Student: A histidine sits in a loop of this binding site, close to a second loop containing two prolines. The target is a bacterial HTH hxlR-type domain-containing protein.

Target: MMNYLARRNLVHNCPLTATWAAIGGKWKMTIIYWLAETPRHFAALRRKLNDVSDGISEKVLTQQLSELVADGIITRRSTGAIPAPVVYSLSEYGNSVLPMLEAVKVWGARHLERTRAASGNAQGEMSCMAVRSLEDGLIIQR

Starting 70-residue minibinder: SLKEEFEEFKEKARKDGVSEEAFDEMFAMAKASFKKYFPEVSDEEAYPDSMLLLMDNYDYYLEEYKKKQQ

Co-folded model of the target and the binder:
């Protein structure tokens, strides 16, 4: 069987499709955002994802993390004195995704506002994390 | 999946001569190690972290097990 990266490259040569394959879907963008805040062990990351959604199973989170590692977007490593817990962190390459994710959030907020106006519903609270940096304008809202 | 990865890791350890009983004890040691770092995390929530901890620190736990068997 072809490896993960080779299979993705054979199916899609379009930059937009390549982006979707690497970070698309329900969970990967949100995982990247939480790891941008700080490296996290598995249980901590799962808790953050469950706070903003109906929840992610351990099986699904494992698969998402494995794919992000395989694509070089995050790293999995033990740091500190042995034995040290495994944490996931953004790689240097993974940090390069963050400006695009901010643009995606801005567009999504506009789309949510348009959808609420068309349906006549009162303005609802956004369910995904709104991030405002404590040092660079990111602040985490609950 | 991590469960599949862990089972493959366990099978490789068995082929290298580590009994299932020894492996289970090493896993118990890894669970205790994670609990020392994050005592507020329940054992159920920490199960994936414990699997990762054992796999990434395997040589350490194998040596600790051997010391206990003296």
């Amino acid at each position: 069987m072809m490896n993960y990266l080779a299979r993705r490259n054979l199916v899609h040569n379009c930059p937009l499709t390549a982006t979707w394959a690497a970070i698309g879907g329900k969970w990967k963008m949100t995982i990247i955002y939480w790891l941008a805040e700080t490296p996290r062990h598995f249980a901590a990351l799962r808790r953050k994802l469950n706070d903003v959604s109906d929840g992610i199973s351990e099986k699904v989170l494992t698969q998402q993390l494995s794919e992000l590692v395989a694509d070089g977007i995050i790293t999995r490593r033990s740091t500190g004195a042995i034995p040290a817990p495994v944490v996931y962190s953004l790689s240097e390459y993974g940090n390069s995704v963050l400006p695009m994710l901010e643009a995606v959030k801005v567009w999504g907020a506009r789309h949510l506002e348009r959808t609420r106006a068309a349906s006549g519903n009162a303005q609802g609270e956004m369910s995904c994390m709104a991030v405002r940096s404590l040092e660079d304008g990111l602040i985490i809202q609950r | 999946s991590l469960k599949e990865e862990f089972e493959e890791f366990k099978e490789k350890a068995r082929k290298d001569g580590v009994s299932e009983e020894a492996f289970d004890e090493m896993f118990a040691m890894a669970k205790a190690s994670f609990k020392k770092y994050f005592p507020e995390v329940s054992d159920e929530e920490a199960y994936p972290d414990s699997m990762l901890l054992l796999m990434d620190n395997y040589d350490y736990y194998l040596e600790e097990y051997k010391k206990k068997q003296q």

Tutor: That is the target's H41, with P83 and P85 nearby. The structures, and whether a mutation helps, hurts or preserves binding, are computed rather than measured. Each variant is compared with the template, the best design so far.

Student: In the binder's third helix, L52 rests against target R76, V86 and Y88, and Y60 against I82 and P83. What would you expect from L to Q at position 52 with Y to L at position 60?

Tutor: Much weaker predicted binding, with no reliable placement. Losing nonpolar cover at either spot could be responsible.

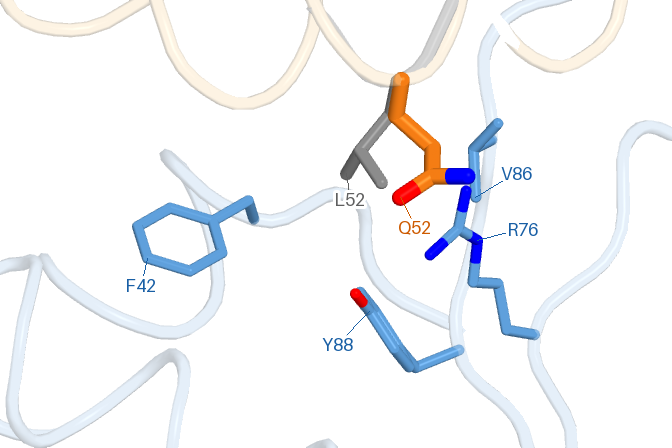
L to Q at position 52, overlaid on the earlier pose near target R76, V86 and Y88, with old side chain gray, new orange and target blue. The close-ups each come from a single predicted structure, whose polar contacts are dashed; the text follows the consensus of the predictions, so the two can differ.

Student: Binder E5 and D56 both form salt bridges with target R76. Stronger or weaker with E to R at position 5 and D to Q at position 56?

Tutor: Far weaker, in prediction, and the binding geometry is uncertain. R76 loses two acidic partners and may be repelled by the new arginine.

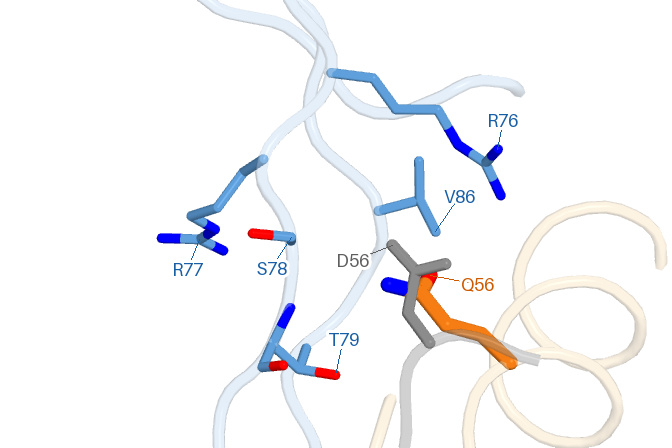
D to Q at position 56, near target R76, S78 and V86.

Student: Binder E44 only grazes target E58. Is binding better after E to A at position 44, plus Y to A at position 60?

Tutor: No, it is predicted to be much worse, without a dependable pose. Removing the ring from target I82 and P83 seems the likelier cause.

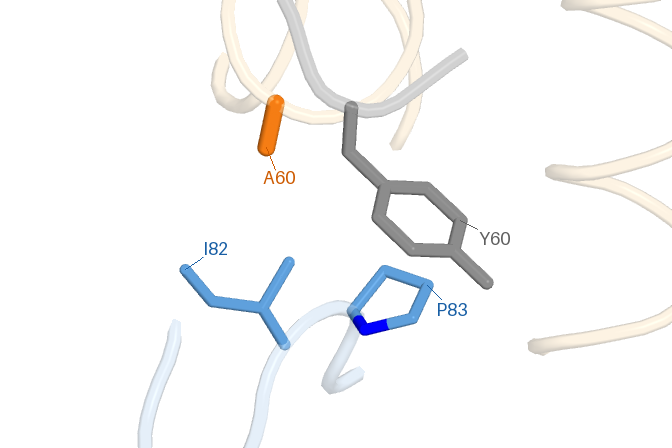
Y to A at position 60, beside target I82 and P83.

Student: Binder D49 touches target H41 and hydrogen-bonds to the backbone of F42 and A43, while binder L53 meets P83 and A84. Do D to M at position 49 and L to F at position 53 tighten or loosen binding?

Tutor: They loosen it greatly in the model. The binder sits differently, with M49 against target R40, H41 and A44, and F53 against P83 and P85. Methionine cannot reproduce the carboxylate's hydrogen bonds, which may explain the shift.

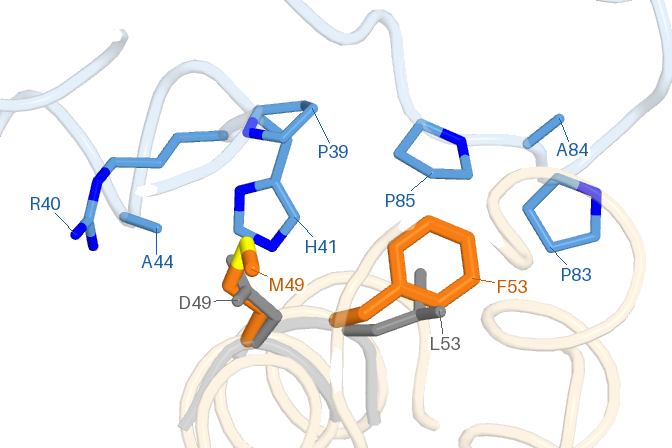
D to M at position 49 and L to F at position 53, with the old binder overlaid on the new pose, near target H41 and P83.

Student: In the binder's second helix, Y37 covers target A84 and P85 and hydrogen-bonds to P83's backbone. What does Y to S at position 37, with Y to M at position 60, do to affinity?

Tutor: It reduces predicted affinity. M60 still reaches target I82 and P83, but S37 hardly meets P85, suggesting lost packing.

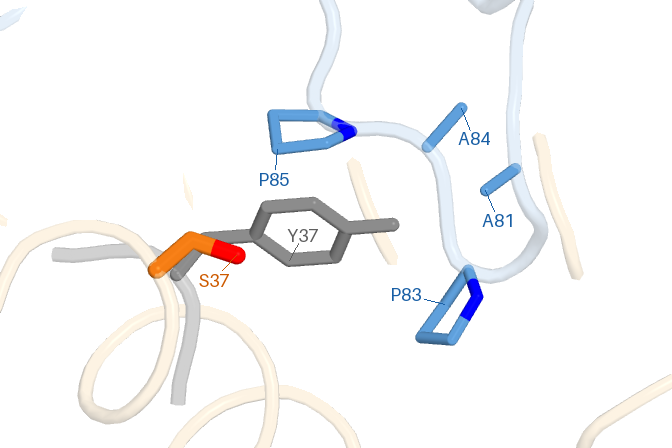
Y to S at position 37, beside target P83, A84 and P85.

Student: Binder M55 skims target R76, and binder N57 touches P83 and bonds to A84's backbone. Do M to D at position 55 and N to M at position 57 make it stick better?

Tutor: No, predicted binding stays roughly level. D55 gains a salt bridge to target R76 as E5 loses one, and M57 keeps the packing without the hydrogen bond. Gains and losses may cancel.

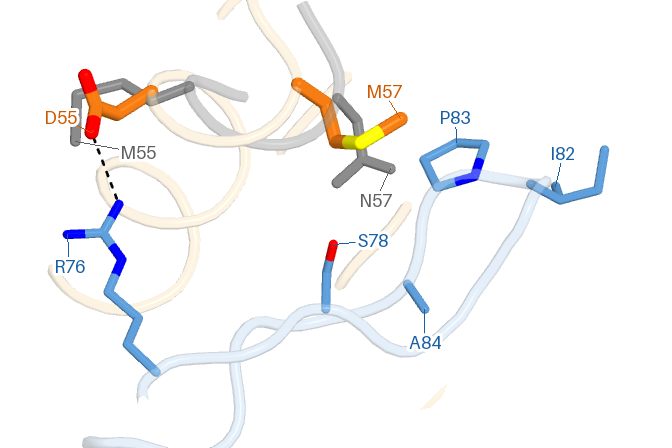
M to D at position 55 and N to M at position 57, near target R76, P83 and A84.

Student: Binder V41, in a loop, brushes target H41, A43 and R47, and binder Y61 leans on P83. What should I expect from V to A at position 41, D to S at position 49 and Y to F at position 61?

Tutor: Probably a severe weakening, as no convincing pose is predicted. Serine may be too short to replace D49's bonds to the target backbone, though three mutations share the blame.

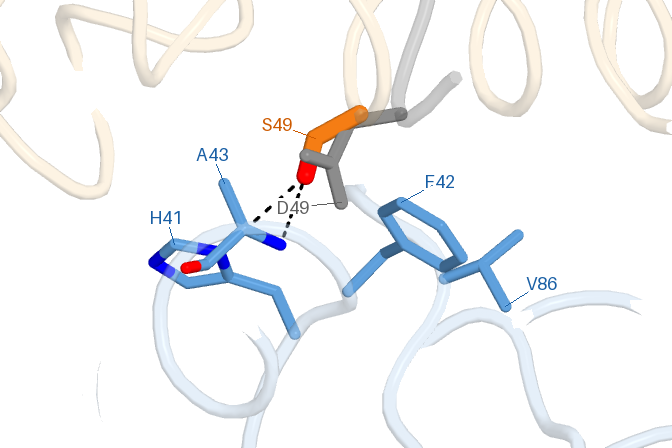
D to S at position 49, near target H41, F42 and A43.

Student: Binder L2 touches target T62, and binder E45 pairs with R47. Stronger or weaker with L to R at position 2, E to R at position 45 and Y to Q at position 60?

Tutor: Much weaker, by prediction, with no settled placement. Positive charge facing target R47 could hurt, as could losing Y60's ring.

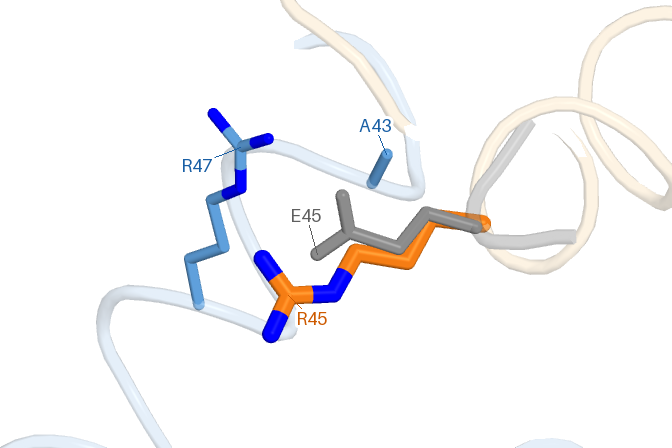
E to R at position 45, overlaid on the earlier pose near target A43 and R47.

Student: Binder P48 lies against target F42 and E58, and binder M55 skims R76. Is binding better after P to I at position 48 and M to E at position 55?

Tutor: Better, yes, in the model, so this becomes the template. Both keep much the same contacts, and binder D49 gains a hydrogen bond to target H41, while several contacts elsewhere fade. Isoleucine may fit F42 better, but the contacts leave that unresolved.

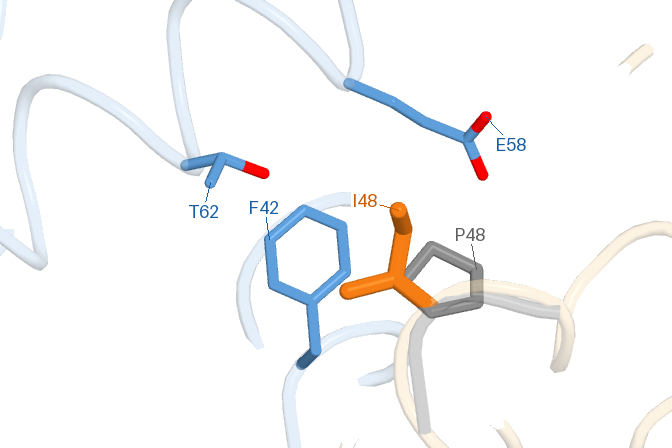
P to I at position 48, near target F42, E58 and T62.

Student: Binder E5 now just brushes target T62, and I48 meets F42 and E58. Tighter or looser with E to Q at position 5 and I to Y at position 48?

Tutor: Looser, by the look of the prediction. Q5 makes only glancing contacts. Y48 keeps target F42 and hydrogen-bonds to T62 but leaves E58, so the ring may fit awkwardly.

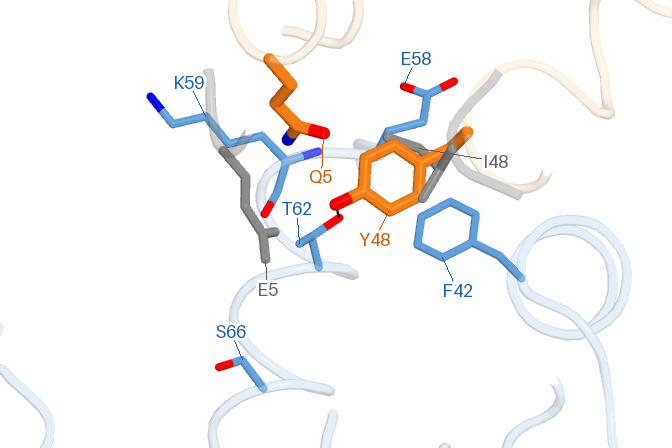
E to Q at position 5 and I to Y at position 48, near target F42, E58 and T62.

Student: Binder F34 rests on target H41 and P85, and binder E44 grazes E58. What do F to H at position 34 and E to N at position 44 do to affinity?

Tutor: They lower computed affinity. N44 remains marginal, while H34 scarcely reaches target H41. A more polar ring probably suits that patch less.

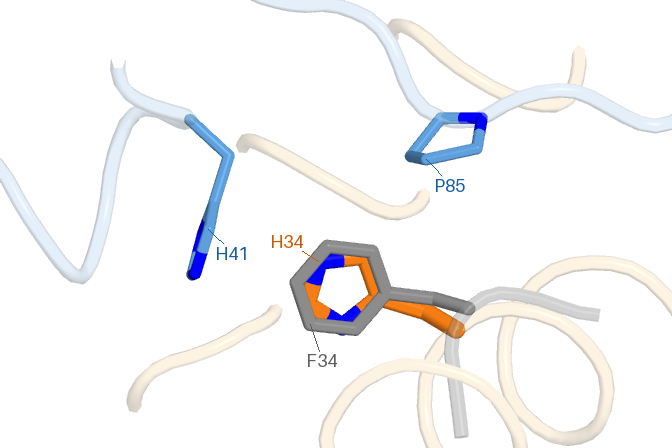
F to H at position 34, beside target H41 and P85.

Student: Binder E45 pairs with target R47, and binder L52 touches V86. Do E to I at position 45 and L to E at position 52 improve sticking?

Tutor: No, predicted binding falls sharply, and no trustworthy pose emerges. A salt bridge partner disappears, and a charge against nonpolar V86 is likely costly.

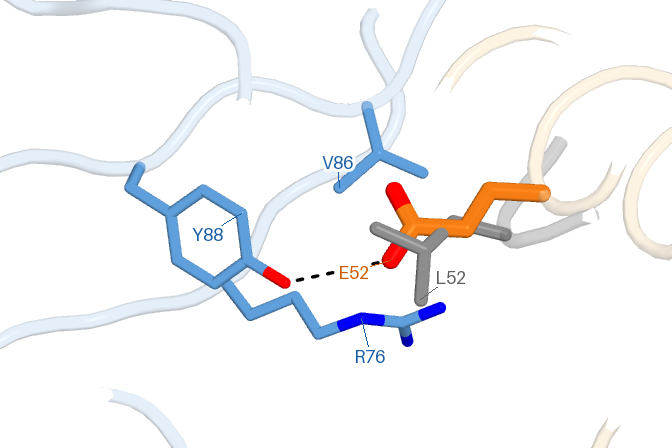
L to E at position 52, near target R76, V86 and Y88.

Student: Binder S33 barely reaches target P83, and binder L53 covers P83 and A84. What do you expect from S to D at position 33 and L to M at position 53?

Tutor: Stronger predicted binding, and this is the new template. D33 settles against target P83, and M53 extends to P85, perhaps because its flexible chain follows the loop. Binder E5 also regains target R76, though D56 lets go of it.

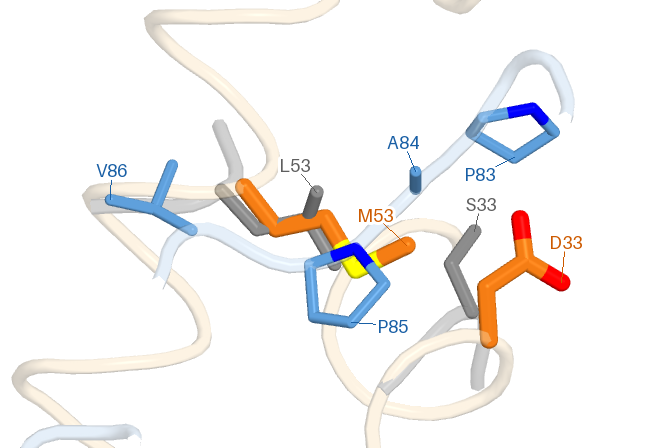
S to D at position 33 and L to M at position 53, beside target P83, A84 and P85.

Student: Binder F34 and Y37 both touch target P85, and binder E40's backbone bonds to R47. Stronger or weaker with F to M at position 34, Y to G at position 37 and E to Q at position 40?

Tutor: Weaker, as modelled. Q40 keeps the backbone bond, but M34 only skims target H41 and P85, and G37 makes no lasting contact. Uncovering P85 plausibly costs binding.

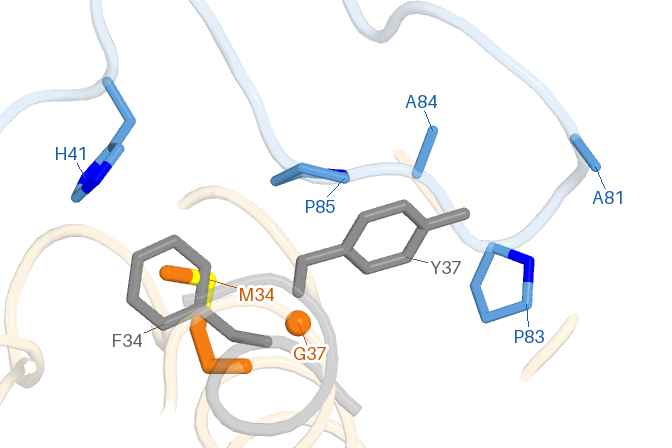
F to M at position 34 and Y to G at position 37, near target H41, P83 and P85.

Student: Binder F27 has no steady target contact, Y37 holds the proline loop, and F38, in a binder loop, covers target H41 and P85. Is binding better after F to K at position 27, Y to V at position 37 and F to D at position 38?

Tutor: Yes, the prediction improves, and this becomes the template. K27 stays clear, and V37 still rests on target P85. D38 hydrogen-bonds to target H41 and takes over the R47 salt bridge from binder E45. Those polar contacts may outweigh the lost rings.

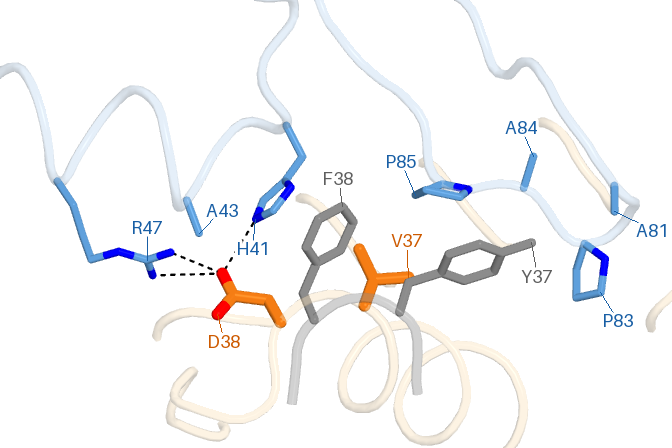
Y to V at position 37 and F to D at position 38, near target H41, R47 and P85.

Student: With binder D38 holding target H41 and R47, and I48 against F42 and E58, do D to F at position 38 and I to P at position 48 tighten or loosen binding?

Tutor: They loosen predicted binding greatly. P48 touches the same residues, while F38 returns to target H41 and P85 without the hydrogen bond or salt bridge. That supports D38's importance, though the two reversions are not separated.

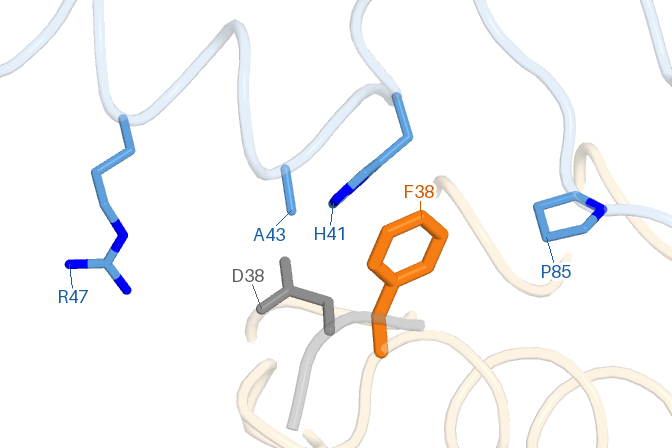
D to F at position 38, near target H41, R47 and P85.

Student: Which design is best overall, and what does this target want?

Tutor: The template carrying K27, D33, V37, D38, I48, M53 and E55, which has a confidently modelled interface and is predicted to bind far better than the start.

Final design: SLKEEFEEFKEKARKDGVSEEAFDEMKAMAKADFKKVDPEVSDEEAYIDSMLMLEDNYDYYLEEYKKKQQ

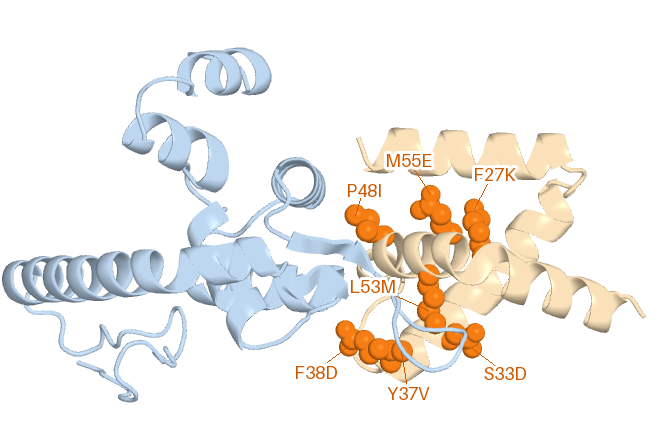
The final complex, with target pale blue, binder pale orange and changed side chains as orange spheres.

Tutor: Mutations always came in groups, so individual preferences are inferences. The predictions favor aspartate at binder position 38, facing target H41 and R47, and at 49, bonding to the backbone of F42 and A43. They also favor acids, such as binder E5 and E55, near target R76.

Nonpolar packing supplies much of the rest: binder I48 on target F42, L52 on V86, F34 on H41, and V37, M53 and Y60 along the loop from I82 to P85. The predictions argue against polar residues at binder position 52, serine or glycine at 37, replacing D49 or Y60, and positive charges facing the target's arginines.